Minibinder substitutions against glutathione S-transferase Mu 1

Glutathione S-transferase Mu 1 is a detoxification enzyme that attaches glutathione to electrophilic compounds. The site addressed here was made up mostly of loops and helices, and offered a 68-residue minibinder a mixture of nonpolar and charged side chains.

Target sequence: MPMILGYWDIRGLAHAIRLLLEYTDSSYEEKKYTMGDAPDYDRSQWLNEKFKLGLDFPNLPYLIDGAHKITQSNAILCYIARKHNLCGETEEEKIRVDILENQTMDNHMQLGMICYNPEFEKLKPKYLEELPEKLKLYSEFLGKRPWFAGNKITFVDFLVYDVLDLHRIFEPKCLDAFPNLKDFISRFEGLEKISAYMKSSRFLPRPVFSKMAVWGNK

Starting binder sequence: ESFFELLVKNAHNVPKLREIVRKYAREGKPKLSQQLVAHYMLLVDALARGEIDEQQFREEVLVPLTEM

Predicted structure:
Amino acid sequence: MPMILGYWDIRGLAHAIRLLLEYTDSSYEEKKYTMGDAPDYDRSQWLNEKFKLGLDFPNLPYLIDGAHKITQSNAILCYIARKHNLCGETEEEKIRVDILENQTMDNHMQLGMICYNPEFEKLKPKYLEELPEKLKLYSEFLGKRPWFAGNKITFVDFLVYDVLDLHRIFEPKCLDAFPNLKDFISRFEGLEKISAYMKSSRFLPRPVFSKMAVWGNK
Amino acid sequence: ESFFELLVKNAHNVPKLREIVRKYAREGKPKLSQQLVAHYMLLVDALARGEIDEQQFREEVLVPLTEM
């Protein structure tokens, strides 16, 4: 029986999950919910099902794999990753995985916070001013490693890829100062399963955010 | 303090909520930003008419941050 990934019909928090499912050759289907247009932004497609799916903490995204009913996007990623030994092997690798799992969520939310704010254009200049320092930390953390946890790919490489790609869309030249991050993106996009997925009709790189966003809603 | 925090903080004070939303409507951009601010004005008006309570107002304001 295929797993069921439930989310809005956008990239959002599902992008890394979709990439990981495709990379692992997992059998999955999507339940995509559509938000209504402004000014109502009707959410009834989701709300009508929200408390009927048996989720312990109902939210989007969710993954249903038989008896396992999982919410929180990072918990979903960890669940898939454990099945495929993509969680790090050494204590050092596991520490790096834990750090990045949390750091990428922070950075994703920081971008979302301004992109959903009606004052987006006023807030954007300061965000752009601070962005190089945020990216420098990722560049230094990667160092000369091929993957963020070490010599082997882990699920946090999917999260870091998503965050870096989001910022590339937001500010196309932001990675110019960080050659190892550009190399990482190329390495990730060059993975056979990822490259194939990105060429498929299933690939959903946009919209990056919901209809309620000021930036990234297309 | 973000727009969302301001609305949540002031859910008890409809005149203040209208002031906040109107300020952001004047400064909001692009066009879709104006539509989002219009959404919040609908919520404030529903609160003022008693169609929703303060708790429901807070939940609806935070949807972008919690169901992203």

All structures were computed, and the effects on binding are estimates that have not been tested by experiment. In the starting model, the binder's first two helices lay against the target's stretch from Y116 to E119, and its third helix reached target A38, P39, Y41 and M212. Its fourth helix and tail ran past target R43, M113 and Y7. Each step made one substitution in the template, meaning the best design up to that point.

The first step was V37→L in binder helix 3, and once it was made, the binder was predicted to grip the target far more loosely than the template did. The valine had no consistent contact with the target, and the leucine variant could not be placed on the target with confidence. The contacts did not explain the loss, although the longer side chain may have fitted poorly near target P118. Valine was kept.

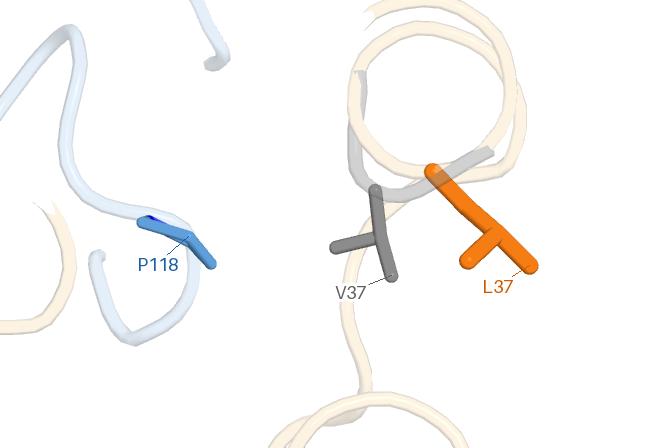
Binder V37→L near target P118, with the old side chain in gray, the new one in orange and the target in blue. In every panel, a dashed line is a polar contact in that particular model; some don't hold up in repeat predictions, and the text doesn't count them.

With M68→E at the binder's C-terminus, the predicted affinity fell sharply. The methionine had nestled among target H108, M109, Y116 and F209, while its backbone formed a hydrogen bond to target Y7. The glutamate variant had no reliable bound arrangement. A flexible, nonpolar side chain suits such a largely hydrophobic pocket, whereas a carboxylate would probably have to shed water there for little return. Methionine stayed.

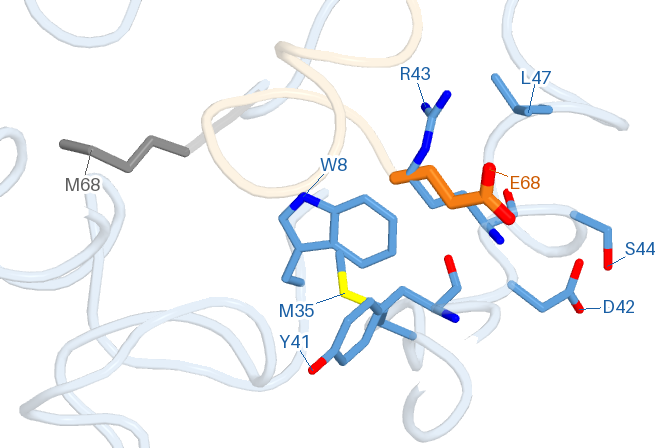
Binder M68→E, with the variant laid onto the earlier pose, shown with target residues including W8, Y41 and R43.

For L32→Q in binder helix 3, the modeled interface came out much better than the template's. The leucine had only grazed target N217, while the glutamine settled against target V214. A plausible reading was that this position lay partly in solvent, where glutamine could lean its methylene groups on the valine and keep its amide hydrated. This variant became the template.

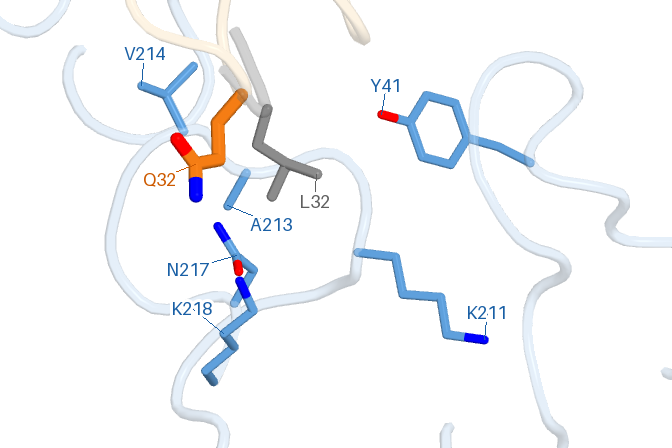
Binder L32→Q among target residues including A213, V214, N217 and K218.

Following G28→N, in the binder loop between helices 2 and 3, the computed affinity increased greatly over that of the new template. Glycine, which lacks a side chain, had made no lasting contact. The asparagine rested against target P118 and E119, and neighboring binder E27 gained a backbone hydrogen bond to target K122. The small polar side chain seemed to draw this loop into the interface. It was carried forward along with binder Q32.

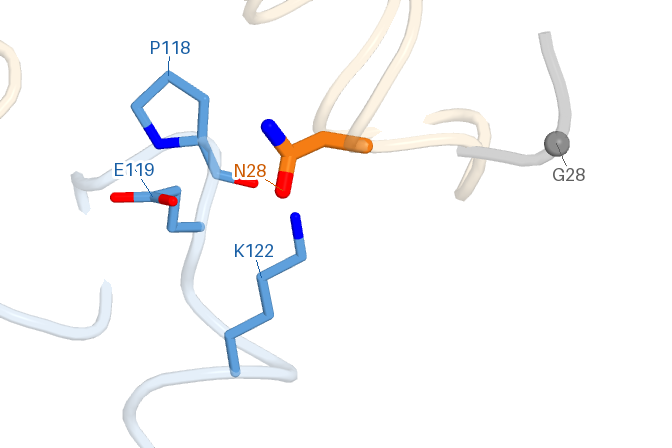
Binder G28→N beside target P118, E119 and K122, with the old binder laid onto the new pose.

Swapping in Q35→W in binder helix 3 was predicted to leave a much weaker binder. The glutamine had lain against target A38, and with tryptophan no convincing complex emerged. The large, rigid indole was probably too bulky for the space beside this target loop, though without a dependable structure that remained an inference. The substitution was dropped.

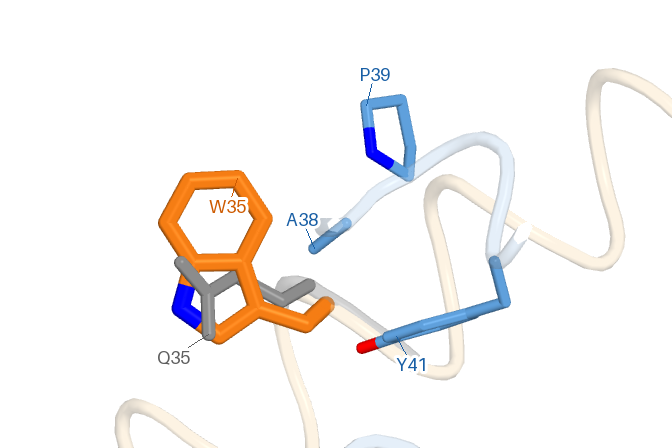
Binder Q35→W near target A38, P39 and Y41, with the variant laid onto the earlier pose.

The next step modeled Q32→E in the binder, which appeared to leave binding essentially unaffected. Glutamate leaned on target V214 just as glutamine had. The two are nearly the same shape, so the result suggested that a polar side chain of this length suited the position better than leucine, whether charged or not. The template retained glutamine.

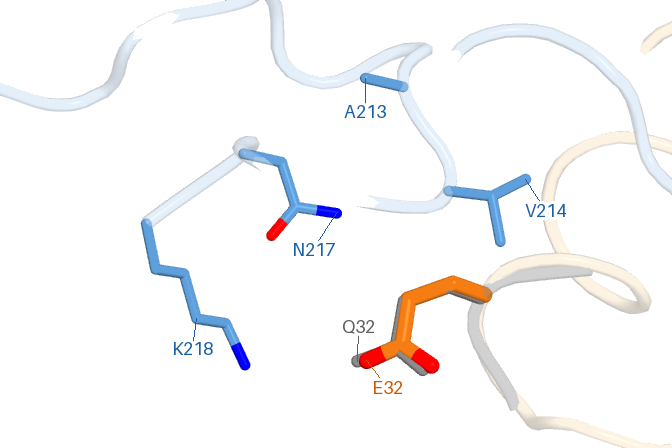
Binder Q32→E with target A213, V214, N217 and K218.

Once L36→V was made in helix 3, the binder was expected to hold the target far less tightly. Leucine had spanned target P118 and M212, but the shorter valine reached only P118. Contacts shifted elsewhere too. Binder F4 and Y24 moved onto target P118, with the tyrosine hydrogen bonding to its backbone and leaving target E119. Binder E27 drew away from the like charge of target E119 but lost its backbone bond to target K122. The gains apparently could not make up for a nonpolar side chain long enough to bridge separate target loops, and leucine was kept.

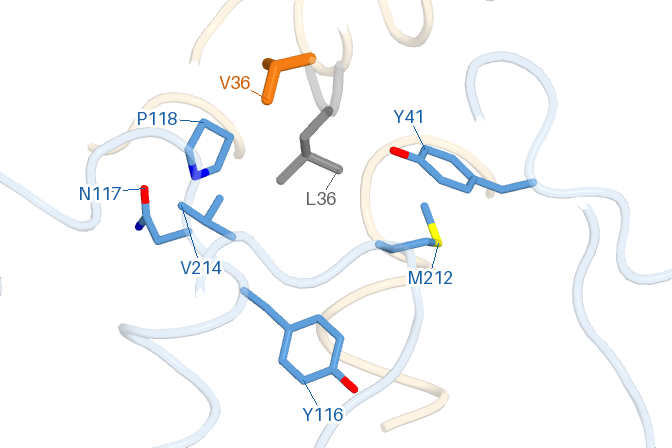
Binder L36→V among target residues including Y41, P118 and M212.

With P64→W in binder helix 4, the predicted affinity dropped steeply. Proline had fitted against target Y116 and M212. Tryptophan still touched target Y116 but traded M212 for G112 and M113. Binder E67 and M68 picked up contacts with target W8 and H108, respectively, while binder L65 lost target M113 and binder E27 lost its bond to target K122. The bulky ring seemed to displace its neighbor and reseat the binder. As in the previous step, new contacts did not compensate, and proline remained.

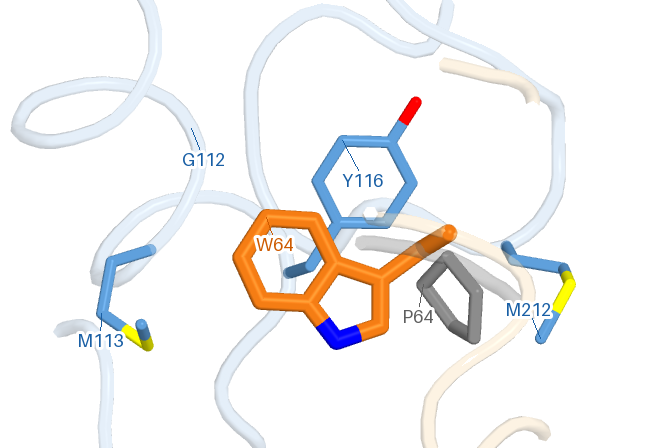
Binder P64→W with target G112, M113, Y116 and M212.

For Q35→E in the binder, the modeled interface was about as good as the template's. Glutamate preserved the contact with target A38. Taken with the tryptophan result, this suggested that size mattered more here than the difference between an amide and an acid. The template was unchanged.

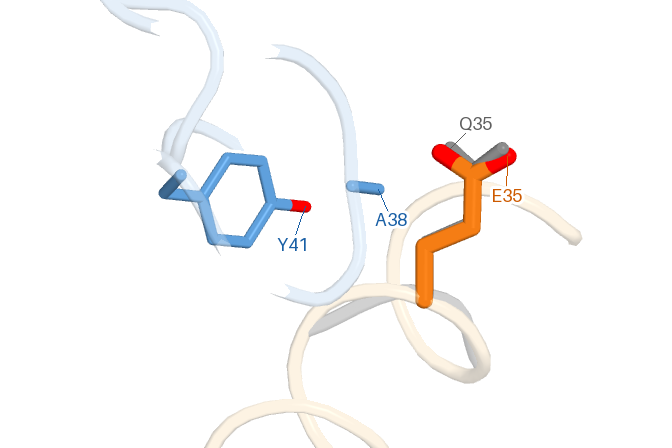
Binder Q35→E beside target A38 and Y41.

Following P30→Q, in the binder loop before helix 3, the computed affinity was roughly maintained. Proline had only brushed target E121. Glutamine made fuller contact with it, and binder E27 gained a salt bridge to target K122. Exposed polar contacts compete with water and often add little, and any benefit may have been offset by a more flexible loop. The substitution was not adopted.

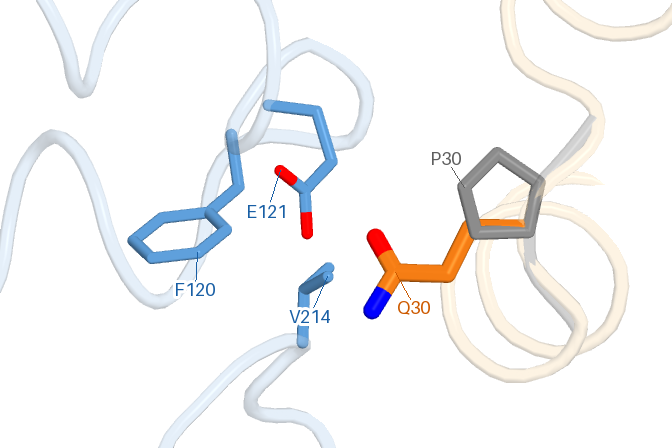
Binder P30→Q with target F120, E121 and V214.

Swapping in E27→P at the end of binder helix 2 gave a far weaker binder in the prediction. The glutamate had sat near the like charge of target E119, but it had also made the backbone hydrogen bond to target K122. Proline had no stable contact, and binder N28 came away from target P118 and E119. Proline restricts the backbone and lacks an amide hydrogen, so it probably distorted the turn that presented the asparagine, at a cost exceeding any relief from repulsion. Glutamate stayed.

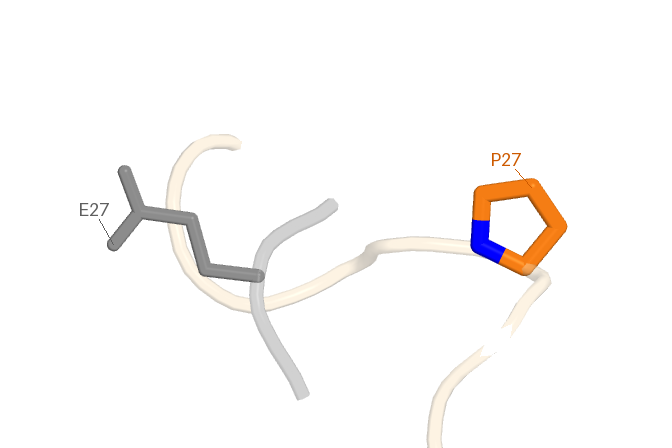
Binder E27→P, with the old binder laid onto the new pose and no target residue near enough to draw.

H39→Q in binder helix 3 was modeled next, and it appeared to impair binding severely. The histidine had hydrogen bonded to the backbone of target P39 while lying against target Y41 and M212. The glutamine variant found no trustworthy position on the target. Glutamine can also form hydrogen bonds, so the flat ring's combination of packing and a well-aimed polar group was likely what mattered. Histidine was retained.

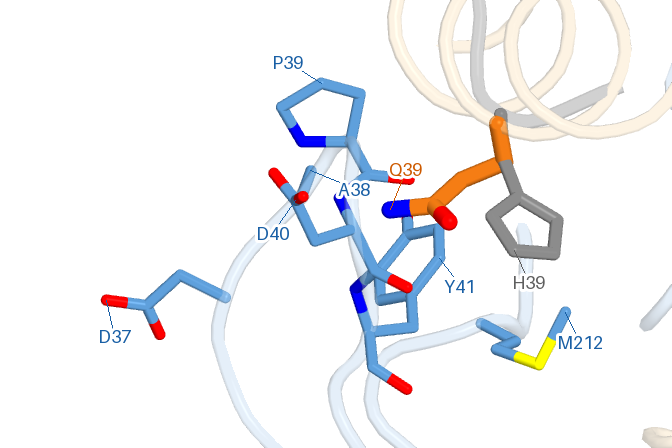
Binder H39→Q near target residues including P39, Y41 and M212, with the variant laid onto the earlier pose.

Once Y24→E was made in helix 2, the binder's predicted grip became much looser. Tyrosine had rested on target E119, whereas glutamate held no regular contact. Binder E27 also lost its bond to target K122, and binder N28 left target P118 and E119. An added negative charge facing target E119, with binder E27 already close by, plausibly pushed this whole segment away. The substitution was discarded.

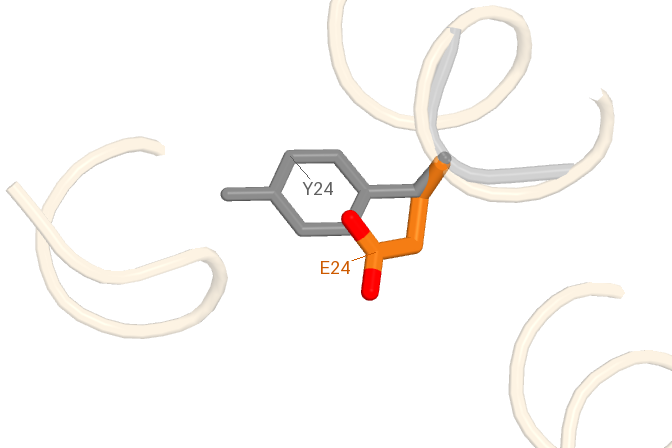
Binder Y24→E, with the old binder laid onto the new pose and no target residue within drawing range.

With L42→K in binder helix 3, the predicted affinity stayed about where it was. Lysine preserved leucine's contact with target P39, presumably through its hydrocarbon stem, and added a salt bridge to target D40. That ion pair may only have repaid the cost of ordering and partly dehydrating the lysine. The template kept leucine.

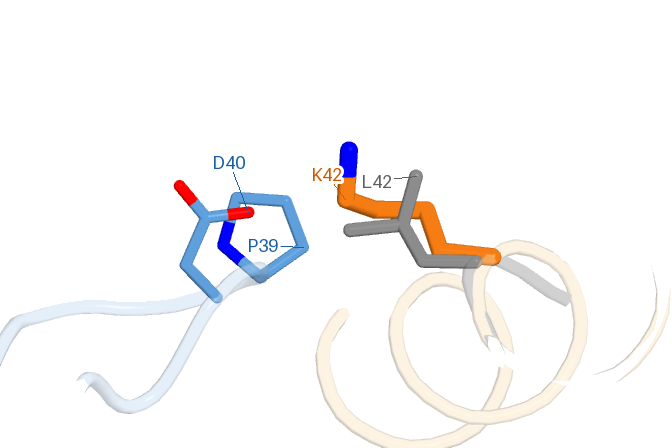
Binder L42→K beside target P39 and D40.

For Y24→N in the binder, the modeled interface was about equal to the template's. Asparagine replaced tyrosine's packing against target E119 with a hydrogen bond to it. Binder E27 moved clear of that same acid and formed a salt bridge with target K122. The aromatic ring therefore seemed dispensable, which supported charge as the reason glutamate had fared so poorly here. With no clear gain, tyrosine stayed.

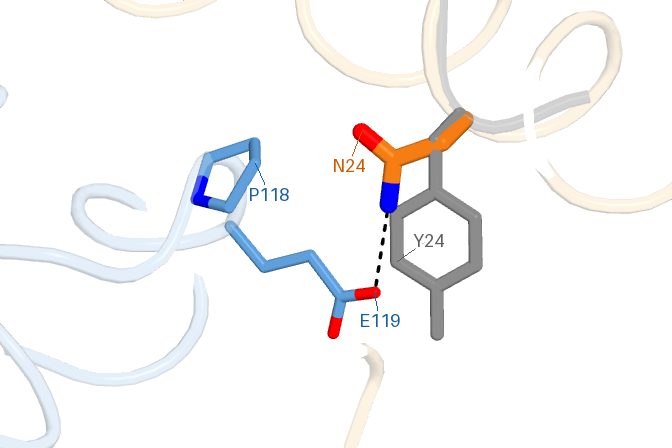
Binder Y24→N beside target P118 and E119.

The best design in the series was the starting binder with L32→Q + G28→N. It was predicted to bind far better than the start, and its interface was modeled with confidence. In that model, binder S33 hydrogen bonded to the backbone of target P118, and binder V37 also touched that proline, hinting at why leucine had been hard to accommodate in its place.

Final binder sequence: ESFFELLVKNAHNVPKLREIVRKYARENKPKQSQQLVAHYMLLVDALARGEIDEQQFREEVLVPLTEM

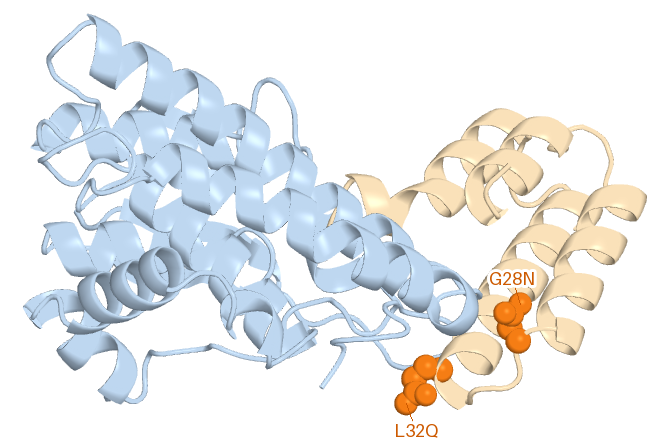
The whole final complex, with the target in pale blue, the binder in pale orange and the substituted binder side chains N28 and Q32 as orange spheres.

Overall, the predictions favored a closely fitted, largely nonpolar center with a polar rim. At the center, binder L36 supplied the reach to join target P118 and M212, and compact binder P64 fitted against target Y116 and M212. Binder H39 combined ring packing with a hydrogen bond to the target backbone, and binder M68 filled the hydrophobic pocket around target M109, Y116 and F209. At the rim, the models preferred asparagine at binder position 28, against target P118 and E119, and glutamine or glutamate at position 32, against target V214. Binder position 24 accepted tyrosine or asparagine, 30 proline or glutamine, 35 glutamine or glutamate, and 42 leucine or lysine, and variants with extra salt bridges brought no clear predicted gain. The binder changes to avoid were added bulk at 35, 37 or 64, a shorter side chain at 36, glutamine in place of the ring at 39, negative charge at 24 or 68, and proline at 27.